Engineer: The target is an RRM domain-containing protein from Agaricomycotina.

Target sequence: MSFTQPNATLYVHNLNDKVKKEELRTQLYALFTTYGRVVDIVAMKGPRMRGQAFLVFADLAGATAALRACEGIVFYDKPMVRRRLMEFR

Starting nanobody, numbered sequentially along the chain: QVQLQESGGGLVQAGGSLRLSCAASGHNFIIFRVGWFRQAPGKEREFVGAINLITGKTSYADSVKDRFTISRDNAKNTVYLEMNNLKPEDTAVYYCAALAVDLDDDSDDTQIEYWGQGTQVTVSS

Computed backbone of the complex, before any changes:
Amino acid sequence: MSFTQPNATLYVHNLNDKVKKEELRTQLYALFTTYGRVVDIVAMKGPRMRGQAFLVFADLAGATAALRACEGIVFYDKPMVRRRLMEFR
Amino acid sequence: QVQLQESGGGLVQAGGSLRLSCAASGHNFIIFRVGWFRQAPGKEREFVGAINLITGKTSYADSVKDRFTISRDNAKNTVYLEMNNLKPEDTAVYYCAALAVDLDDDSDDTQIEYWGQGTQVTVSS
């Protein structure tokens, strides 16, 4: 029996790290809110955390819709890489 | 790669308290979930509780709700399980597990599950 299940958070990476974090947050929100309710966008501190963000959706349906709809999308001249995170159960 | 080490187990009287630690070490990973599991002799490993390291939200199995608390110290890369009002049925080997992404791997399937070696908790009646 698996101890994990899908969660409503997407991990996004390969983002353009020449875009200021505030602008990146604003534009990620604008893009992903079309697929579901975005509760938060989290960028972790540290030199290795550039070009990365966590998109927290209110529910799994929104996260799934966003994951499917954004396949292959180019965002600020870079192809966005994203995946749905798992959680323990 | 991530290594997890549990500590803080031991023998305690019923009604007592223990705090377990799960210390993480390794390079080039983001740990985004930590979970606590336990396994009593002859039983299957079961979920105890977890913390979402992105949001800070915690969740618990019904059997330990209101008695156990999960917290973290990001400076020490450590997650804690505070166990209060311990009962003999809490006797088990306790394991921490982590879900991590590899910062050096751009592949879509690099969410990796890591497990500690376990620490024994024995609650005497």

Analyst: Every structure and effect on binding here is a computational call on a modelled interface, not a measurement.

Engineer: The first step is T110P in CDR3, where Thr110 only grazes target Arg83. Should I expect it to leave binding intact, or change it?

Analyst: Change it for the better, by prediction, so it becomes the incumbent. Pro110 rests against target Tyr11 and the pose shifts. Binder Asp108 gains a salt bridge to target Arg83 and contacts with His13 and Val81. Proline's rigidity may help position the loop.

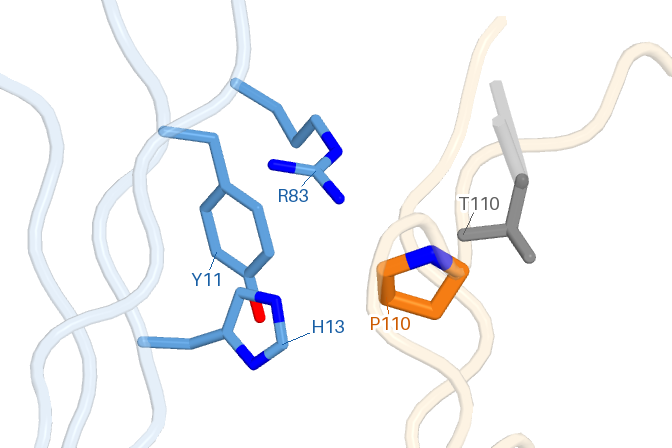
T110P near target Tyr11, His13 and Arg83, with the old side chain gray, the new orange and target residues blue. The close-ups each come from a single predicted structure, whose polar contacts are dashed; only those that persist from model to model count as bonds in the text.

Engineer: CDR1's Phe32 lies against target Leu85 and Met86, while CDR3's Gln111 hydrogen-bonds to the target backbone at Arg84 and Met86. Do F32Y and Q111E make a better binder?

Analyst: No, a worse one, as modelled. Tyr32 gains a hydrogen bond to the target's Met86 backbone, but Glu111 loses both of glutamine's, perhaps because a carboxylate cannot donate them. The pose also shifts, and neither mutation is isolated.

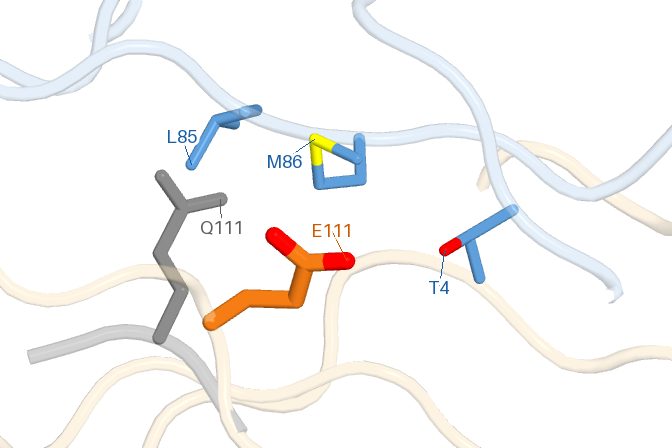
Q111E near target Thr4, Leu85 and Met86, with the old binder laid onto the new pose.

Engineer: How does F32Y with R33S and A100V affect recognition? CDR1's Arg33 pairs with target Glu87 and touches Phe88, while CDR3's Ala100 has no steady contact.

Analyst: Predicted recognition improves, and all three carry forward. Tyr32 again bonds to the target's Met86 backbone, Ser33 gives up the salt bridge, and Val100 has no steady partner either. In the shifted pose, framework Arg45 meets target Phe3, and framework Phe47 meets Phe88 and Arg89. That may outweigh the lost charge pair, though the credit can't be divided.

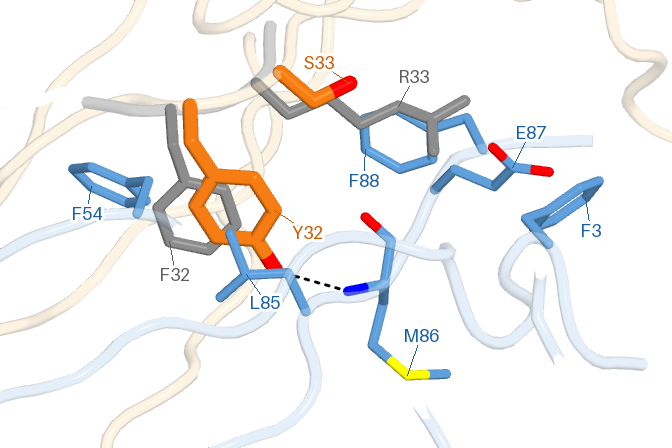
F32Y and R33S near target Leu85, Met86, Glu87 and Phe88.

Engineer: In CDR3, Gln111 now just brushes target Met86, and Glu113 brushes Thr4. Is binding enhanced by Q111E with E113V?

Analyst: No, it is predicted to be essentially unaltered, so the incumbent stays. Glu111 touches target Met86 and Val113 reaches Phe88. Gln111 has no steady hydrogen bonds to lose in this pose, which may make replacing it cheaper.

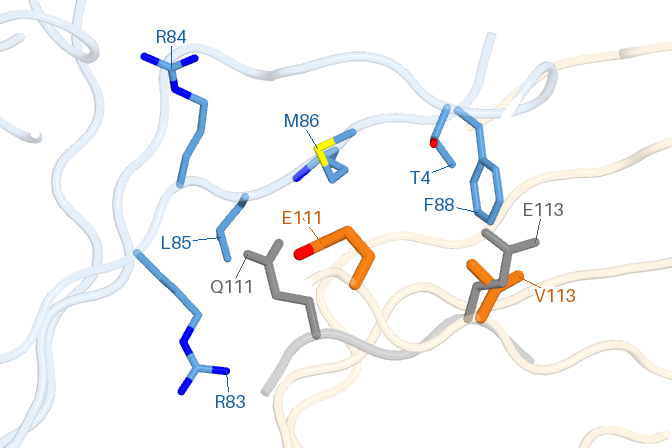
Q111E and E113V near target Thr4, Met86 and Phe88.

Engineer: CDR3's Ala97 sits against target Phe88, which Ala98 only skims. Would you estimate that A97R with A98M strengthens, weakens or preserves binding?

Analyst: Weakens it, by this computed estimate. The longer side chains find no new partners, and framework Arg45 loses target Phe3. Their bulk may crowd the space around the target's Phe88.

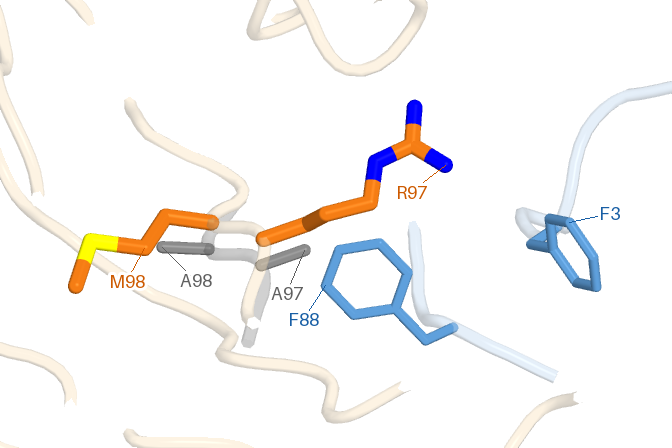
A97R and A98M near target Phe3 and Phe88.

Engineer: Next come Y32L, L99W and P110S. Tyr32 bonds to the target's Met86 backbone, CDR3's Leu99 touches target Thr4 and Met86 through Phe88, and Pro110 grazes Arg83. Does this variant bind more tightly or more loosely?

Analyst: Far more loosely, in the prediction. Leu32 reaches target Phe54 but has no hydroxyl for the hydrogen bond, and Ser110 still only grazes Arg83. Trp99 loses target Glu87, while framework Trp115 loses Phe3. An oversized ring at 99 is one plausible cause.

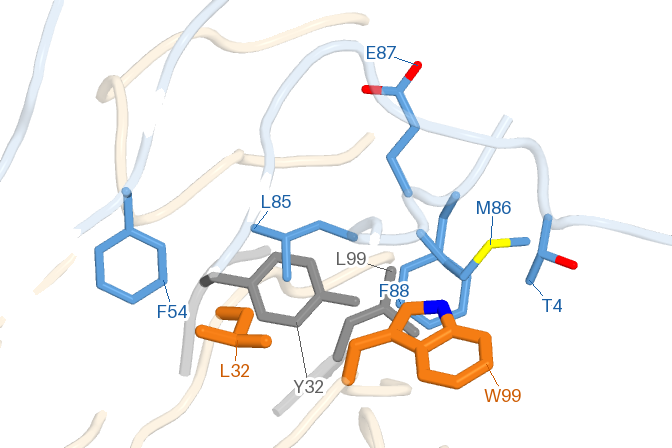
L99W and Y32L near target Phe54, Met86, Glu87 and Phe88.

Engineer: CDR1's Ile30 nestles among target Met44, Met49 and Phe54. Should I expect I30V to change binding?

Analyst: Expect it to stay intact, and the incumbent stands. Val30 lets go of target Phe54 but keeps both methionines, so a smaller hydrophobic group seems sufficient.

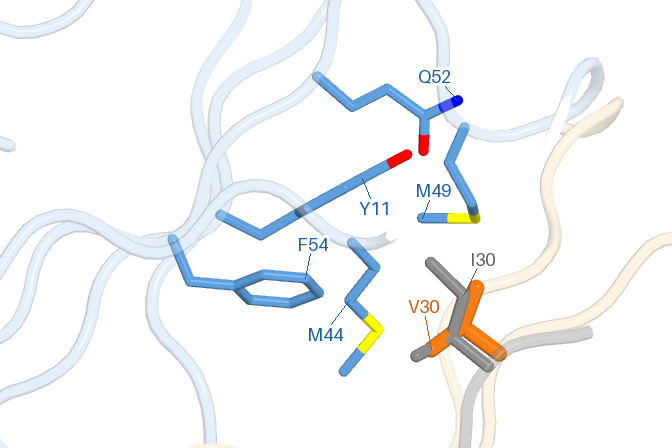
I30V near target Met44, Met49 and Phe54.

Engineer: Asn28 in CDR1 is in faint contact with target Arg48. Does N28Q make a better binder?

Analyst: No, it's predicted to be no different, and it isn't kept. Gln28 meets that arginine just as faintly, so the longer amide apparently adds little.

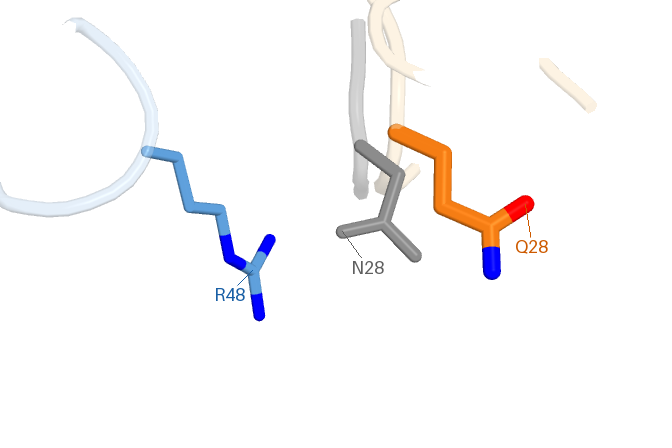
N28Q beside target Arg48.

Engineer: CDR2's Ile54 lies against target Val42 and Phe54, and Leu99 against the target's Met86 to Phe88 stretch. What do I54Y and L99M do to recognition?

Analyst: Predicted recognition suffers badly. The complex can't be placed reliably, so there are no new contacts to read. Tyrosine may be too large for that hydrophobic patch, but the flexible methionine could also contribute.

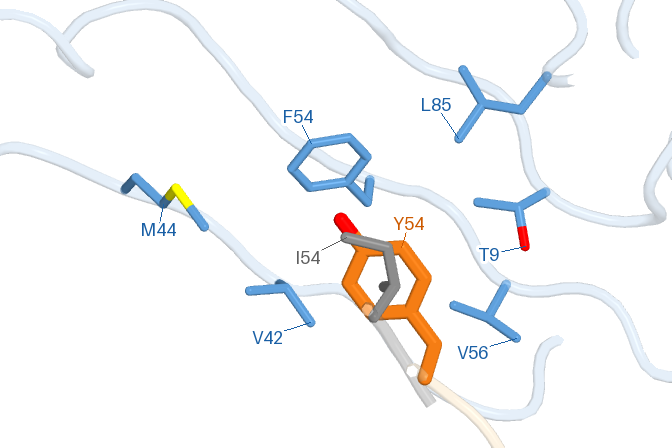
I54Y near target Val42, Met44, Phe54 and Val56.

Engineer: Gly35 in CDR1 and Ala50 in CDR2 both lightly touch target Phe88. Is binding enhanced by G35S with A50S?

Analyst: No, it is sharply diminished in the model. Ser35 presses against target Phe88, Ser50 has no lasting contact, and framework Arg45 and Trp115 both lose target Phe3. Hydroxyls probably suit this snug, nonpolar space poorly.

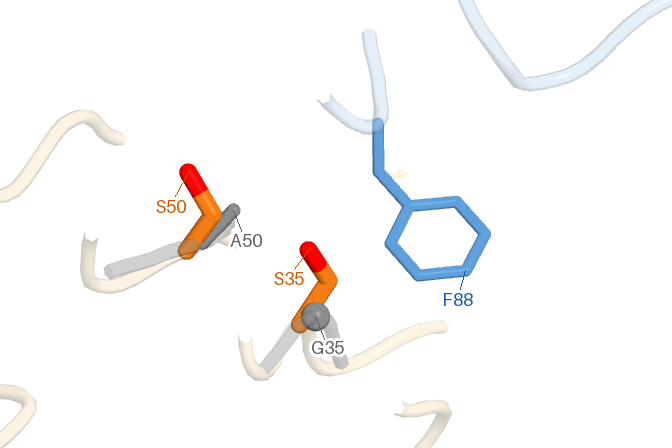
G35S and A50S around target Phe88.

Engineer: What is your estimate for I30V with D108Y? Ile30 touches target Met44, Met49 and Phe54, and CDR3's Asp108 forms a salt bridge with Arg83.

Analyst: The pair strengthens binding, by this prediction, and both carry forward. Tyr108 trades the salt bridge for packing against target Tyr11 and His13, Pro110 gains target Leu85, and Val30 retains only Met49. Since I30V alone is neutral, the tyrosine probably supplies the gain by covering those strand rings.

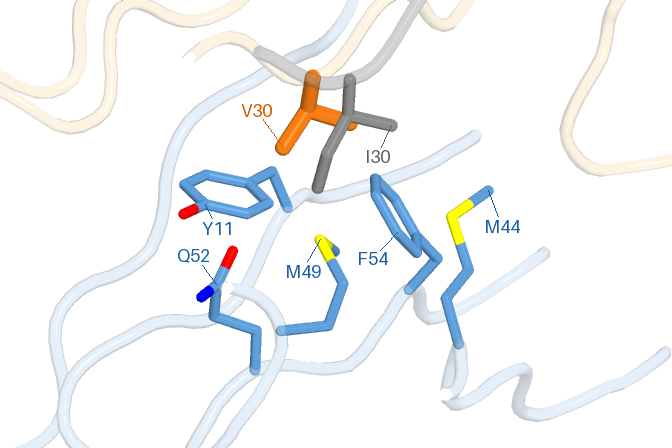
I30V near target Tyr11, Met44, Met49 and Phe54.

Engineer: In CDR3, Ala97 and Leu99 meet target Phe88, and Ser107's backbone bonds to Arg83. Do A97N, L99F and S107Y tighten or loosen binding?

Analyst: They are predicted to loosen it greatly. Asn97 still touches target Phe88, but Phe99 loses Glu87 and Tyr107 loses the hydrogen bond. Framework Arg45 and Trp115 both part from target Phe3, which again suggests crowding near Phe88.

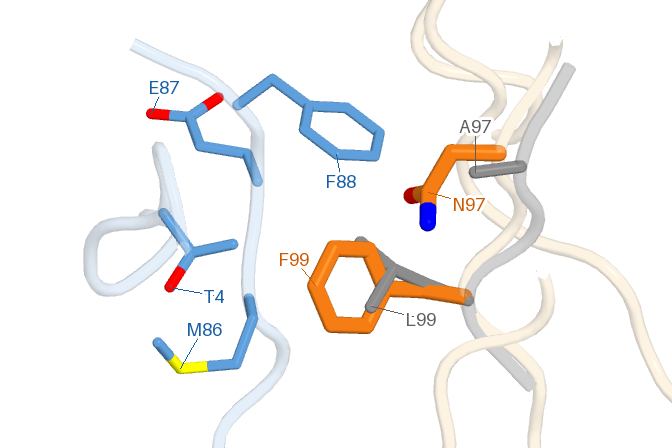
L99F and A97N near target Thr4, Met86, Glu87 and Phe88.

Engineer: Should I expect Y32F, Y108D and P110A to change binding? Tyr32 bonds to the target's Met86 backbone, Tyr108 covers target Tyr11 and His13, and Pro110 touches Arg83 and Leu85.

Analyst: Expect a change for the worse. Phe32 keeps only target Leu85, while Asp108 and Ala110 swap their packing for backbone hydrogen bonds to target Arg83. Those bonds apparently don't repay the lost hydroxyl and ring contacts.

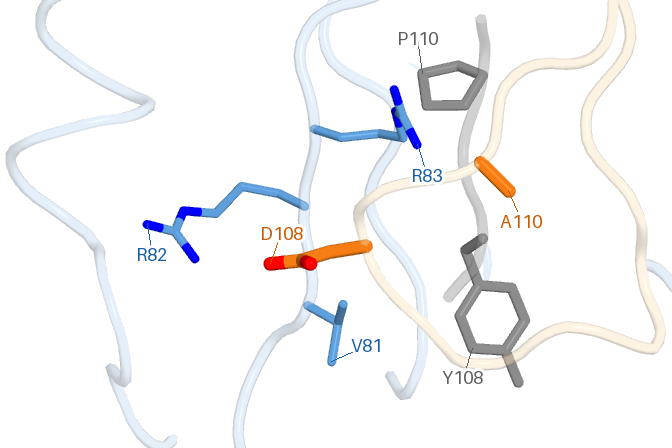
Y108D and P110A near target Val81, Arg82 and Arg83, with the old binder laid onto the new pose.

Engineer: Asn28 now hydrogen-bonds to target Arg48, and Tyr32 to the Met86 backbone. Do N28D and Y32M make a better binder?

Analyst: No, the prediction is a worse one. Asp28 gains a salt bridge to target Arg48, but Met32, though touching Phe54 and Leu85, loses the backbone bond. Binder Tyr108 also slips off target His13. Losing Tyr32 may cost more than the charge pair returns.

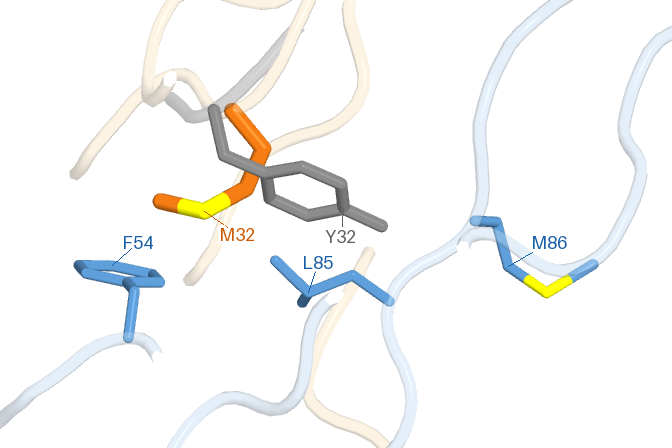
Y32M near target Phe54, Leu85 and Met86.

Engineer: Tyr108 lies against target Tyr11 and His13, and Gln111 against Met86. How do Y108D and Q111E affect recognition?

Analyst: Modelled recognition suffers. Glu111 keeps target Met86 and adds a hydrogen bond to Thr4, but Asp108 finds no stable partner. The missing aromatic ring is the likelier cause.

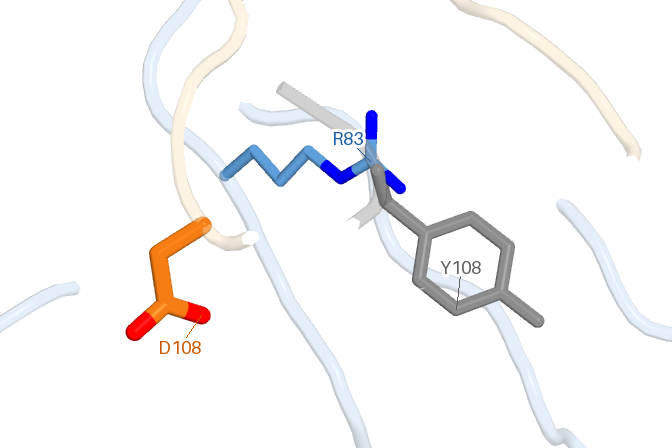
Y108D near target Arg83, with the old binder laid onto the new pose.

Engineer: Ser33 skims target Phe88, and Tyr108 covers Tyr11 and His13. Is binding enhanced by S33F with Y108I?

Analyst: No, it is predicted to be diminished. Phe33 reaches target Glu87 and Phe88, but Ile108 holds nothing steadily, and binder Pro110 and Gln111 lose their contacts. Hydrophobicity alone seems insufficient at 108, although Phe33 may share the blame.

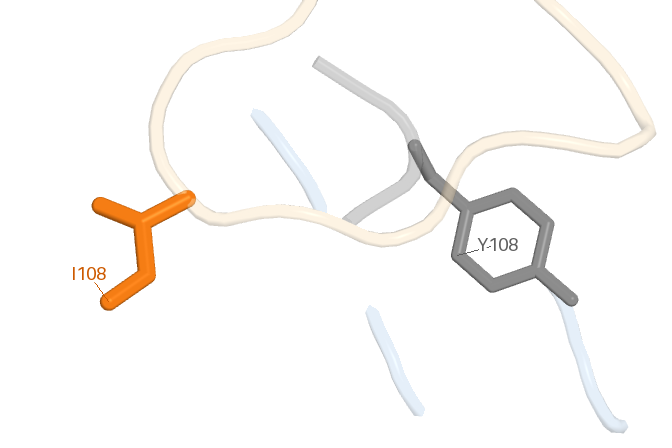
Y108I, with the old binder laid onto the new pose and no target residue close enough to draw.

Engineer: Ile54 touches target Val42, Met44 and Phe54, Ala97 touches Phe88, and CDR3's Val101 touches Tyr11. What is your estimate for I54V, A97S and V101M?

Analyst: They weaken predicted binding severely. Val54 loses target Met44, Ser97 stays against Phe88, and Met101 adds target Phe54 and Leu85. These modest contact changes don't explain so large a drop.

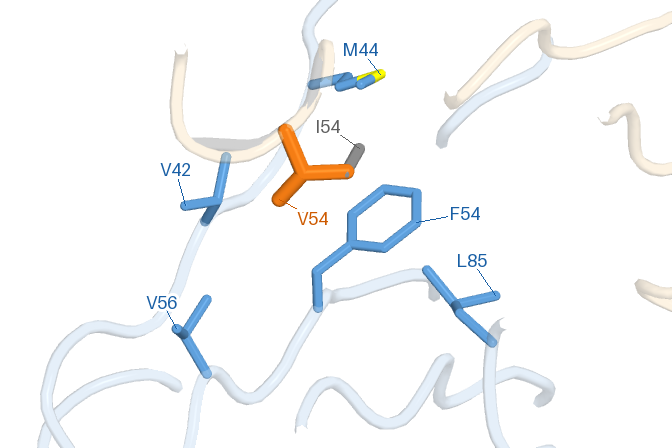
I54V near target Val42, Met44 and Phe54.

Engineer: Glu113 only brushes target Thr4. Does E113N bind more tightly or more loosely?

Analyst: Neither; it is predicted to bind about as well, so the incumbent stays. Asn113 makes no steady contact, suggesting this position and its charge matter little.

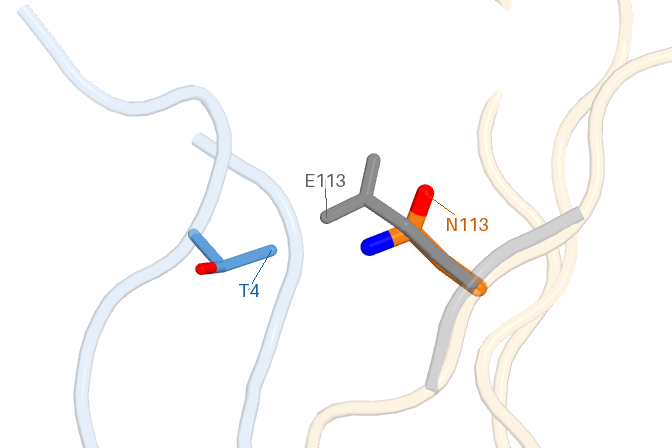
E113N near target Thr4.

Engineer: Ile54 sits on the target's Val42, Met44 and Phe54 patch, CDR3's Asp104 has no steady partner, and Ser107's backbone bonds to target Arg83. Should I expect I54W, D104Y and S107D to change binding?

Analyst: Expect a large change for the worse. No trustworthy pose emerges, as in the step with I54Y. That hints that large rings don't fit at binder position 54, though neither is tested alone.

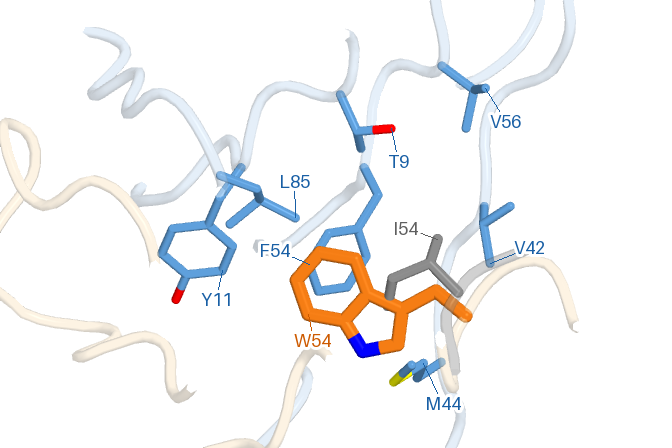
I54W near target Val42, Met44 and Phe54, with the variant laid onto the earlier design's pose.

Engineer: Which design is best overall?

Analyst: The incumbent carrying I30V, F32Y, R33S, A100V, D108Y and T110P. It is predicted to bind far better than the start, with a confidently modelled interface.

Final sequence: QVQLQESGGGLVQAGGSLRLSCAASGHNFVIYSVGWFRQAPGKEREFVGAINLITGKTSYADSVKDRFTISRDNAKNTVYLEMNNLKPEDTAVYYCAALVVDLDDDSYDPQIEYWGQGTQVTVSS

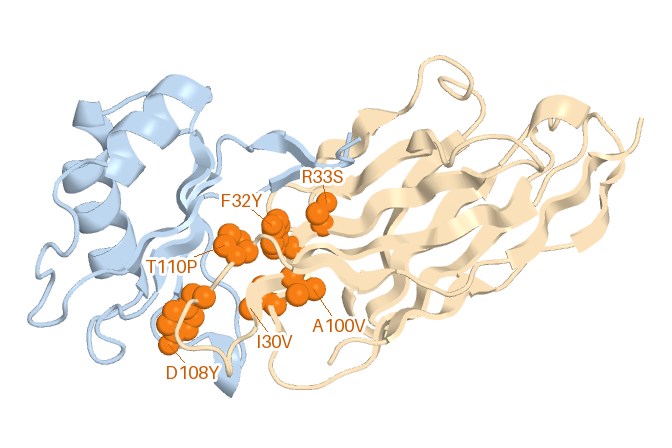
The final complex, with the target pale blue, the binder pale orange and side chains that differ from the start as orange spheres.

Engineer: What does this target want from a binder?

Analyst: The predictions favor a close, largely nonpolar fit around target Phe88, with binder Ala97 and Leu99 against it and small Gly35 and Ala50 nearby. Framework Phe37 and Phe47 also meet that ring, while Phe37, Arg45 and Trp115 hold target Phe3.

They also favor tyrosine at binder 32 to bond with the target's Met86 backbone, tyrosine at 108 over target Tyr11 and His13, and proline at 110. Isoleucine at binder 54 suits the target's Val42, Met44 and Phe54 patch. Position 30 accepts valine or isoleucine, and 28 and 113 tolerate conservative swaps.

They argue against large rings at binder 54 or 99, added bulk or polarity at 35, 50 and 97, and trading packing for salt bridges. Most of that evidence comes from combined mutations, so each individual preference remains an inference.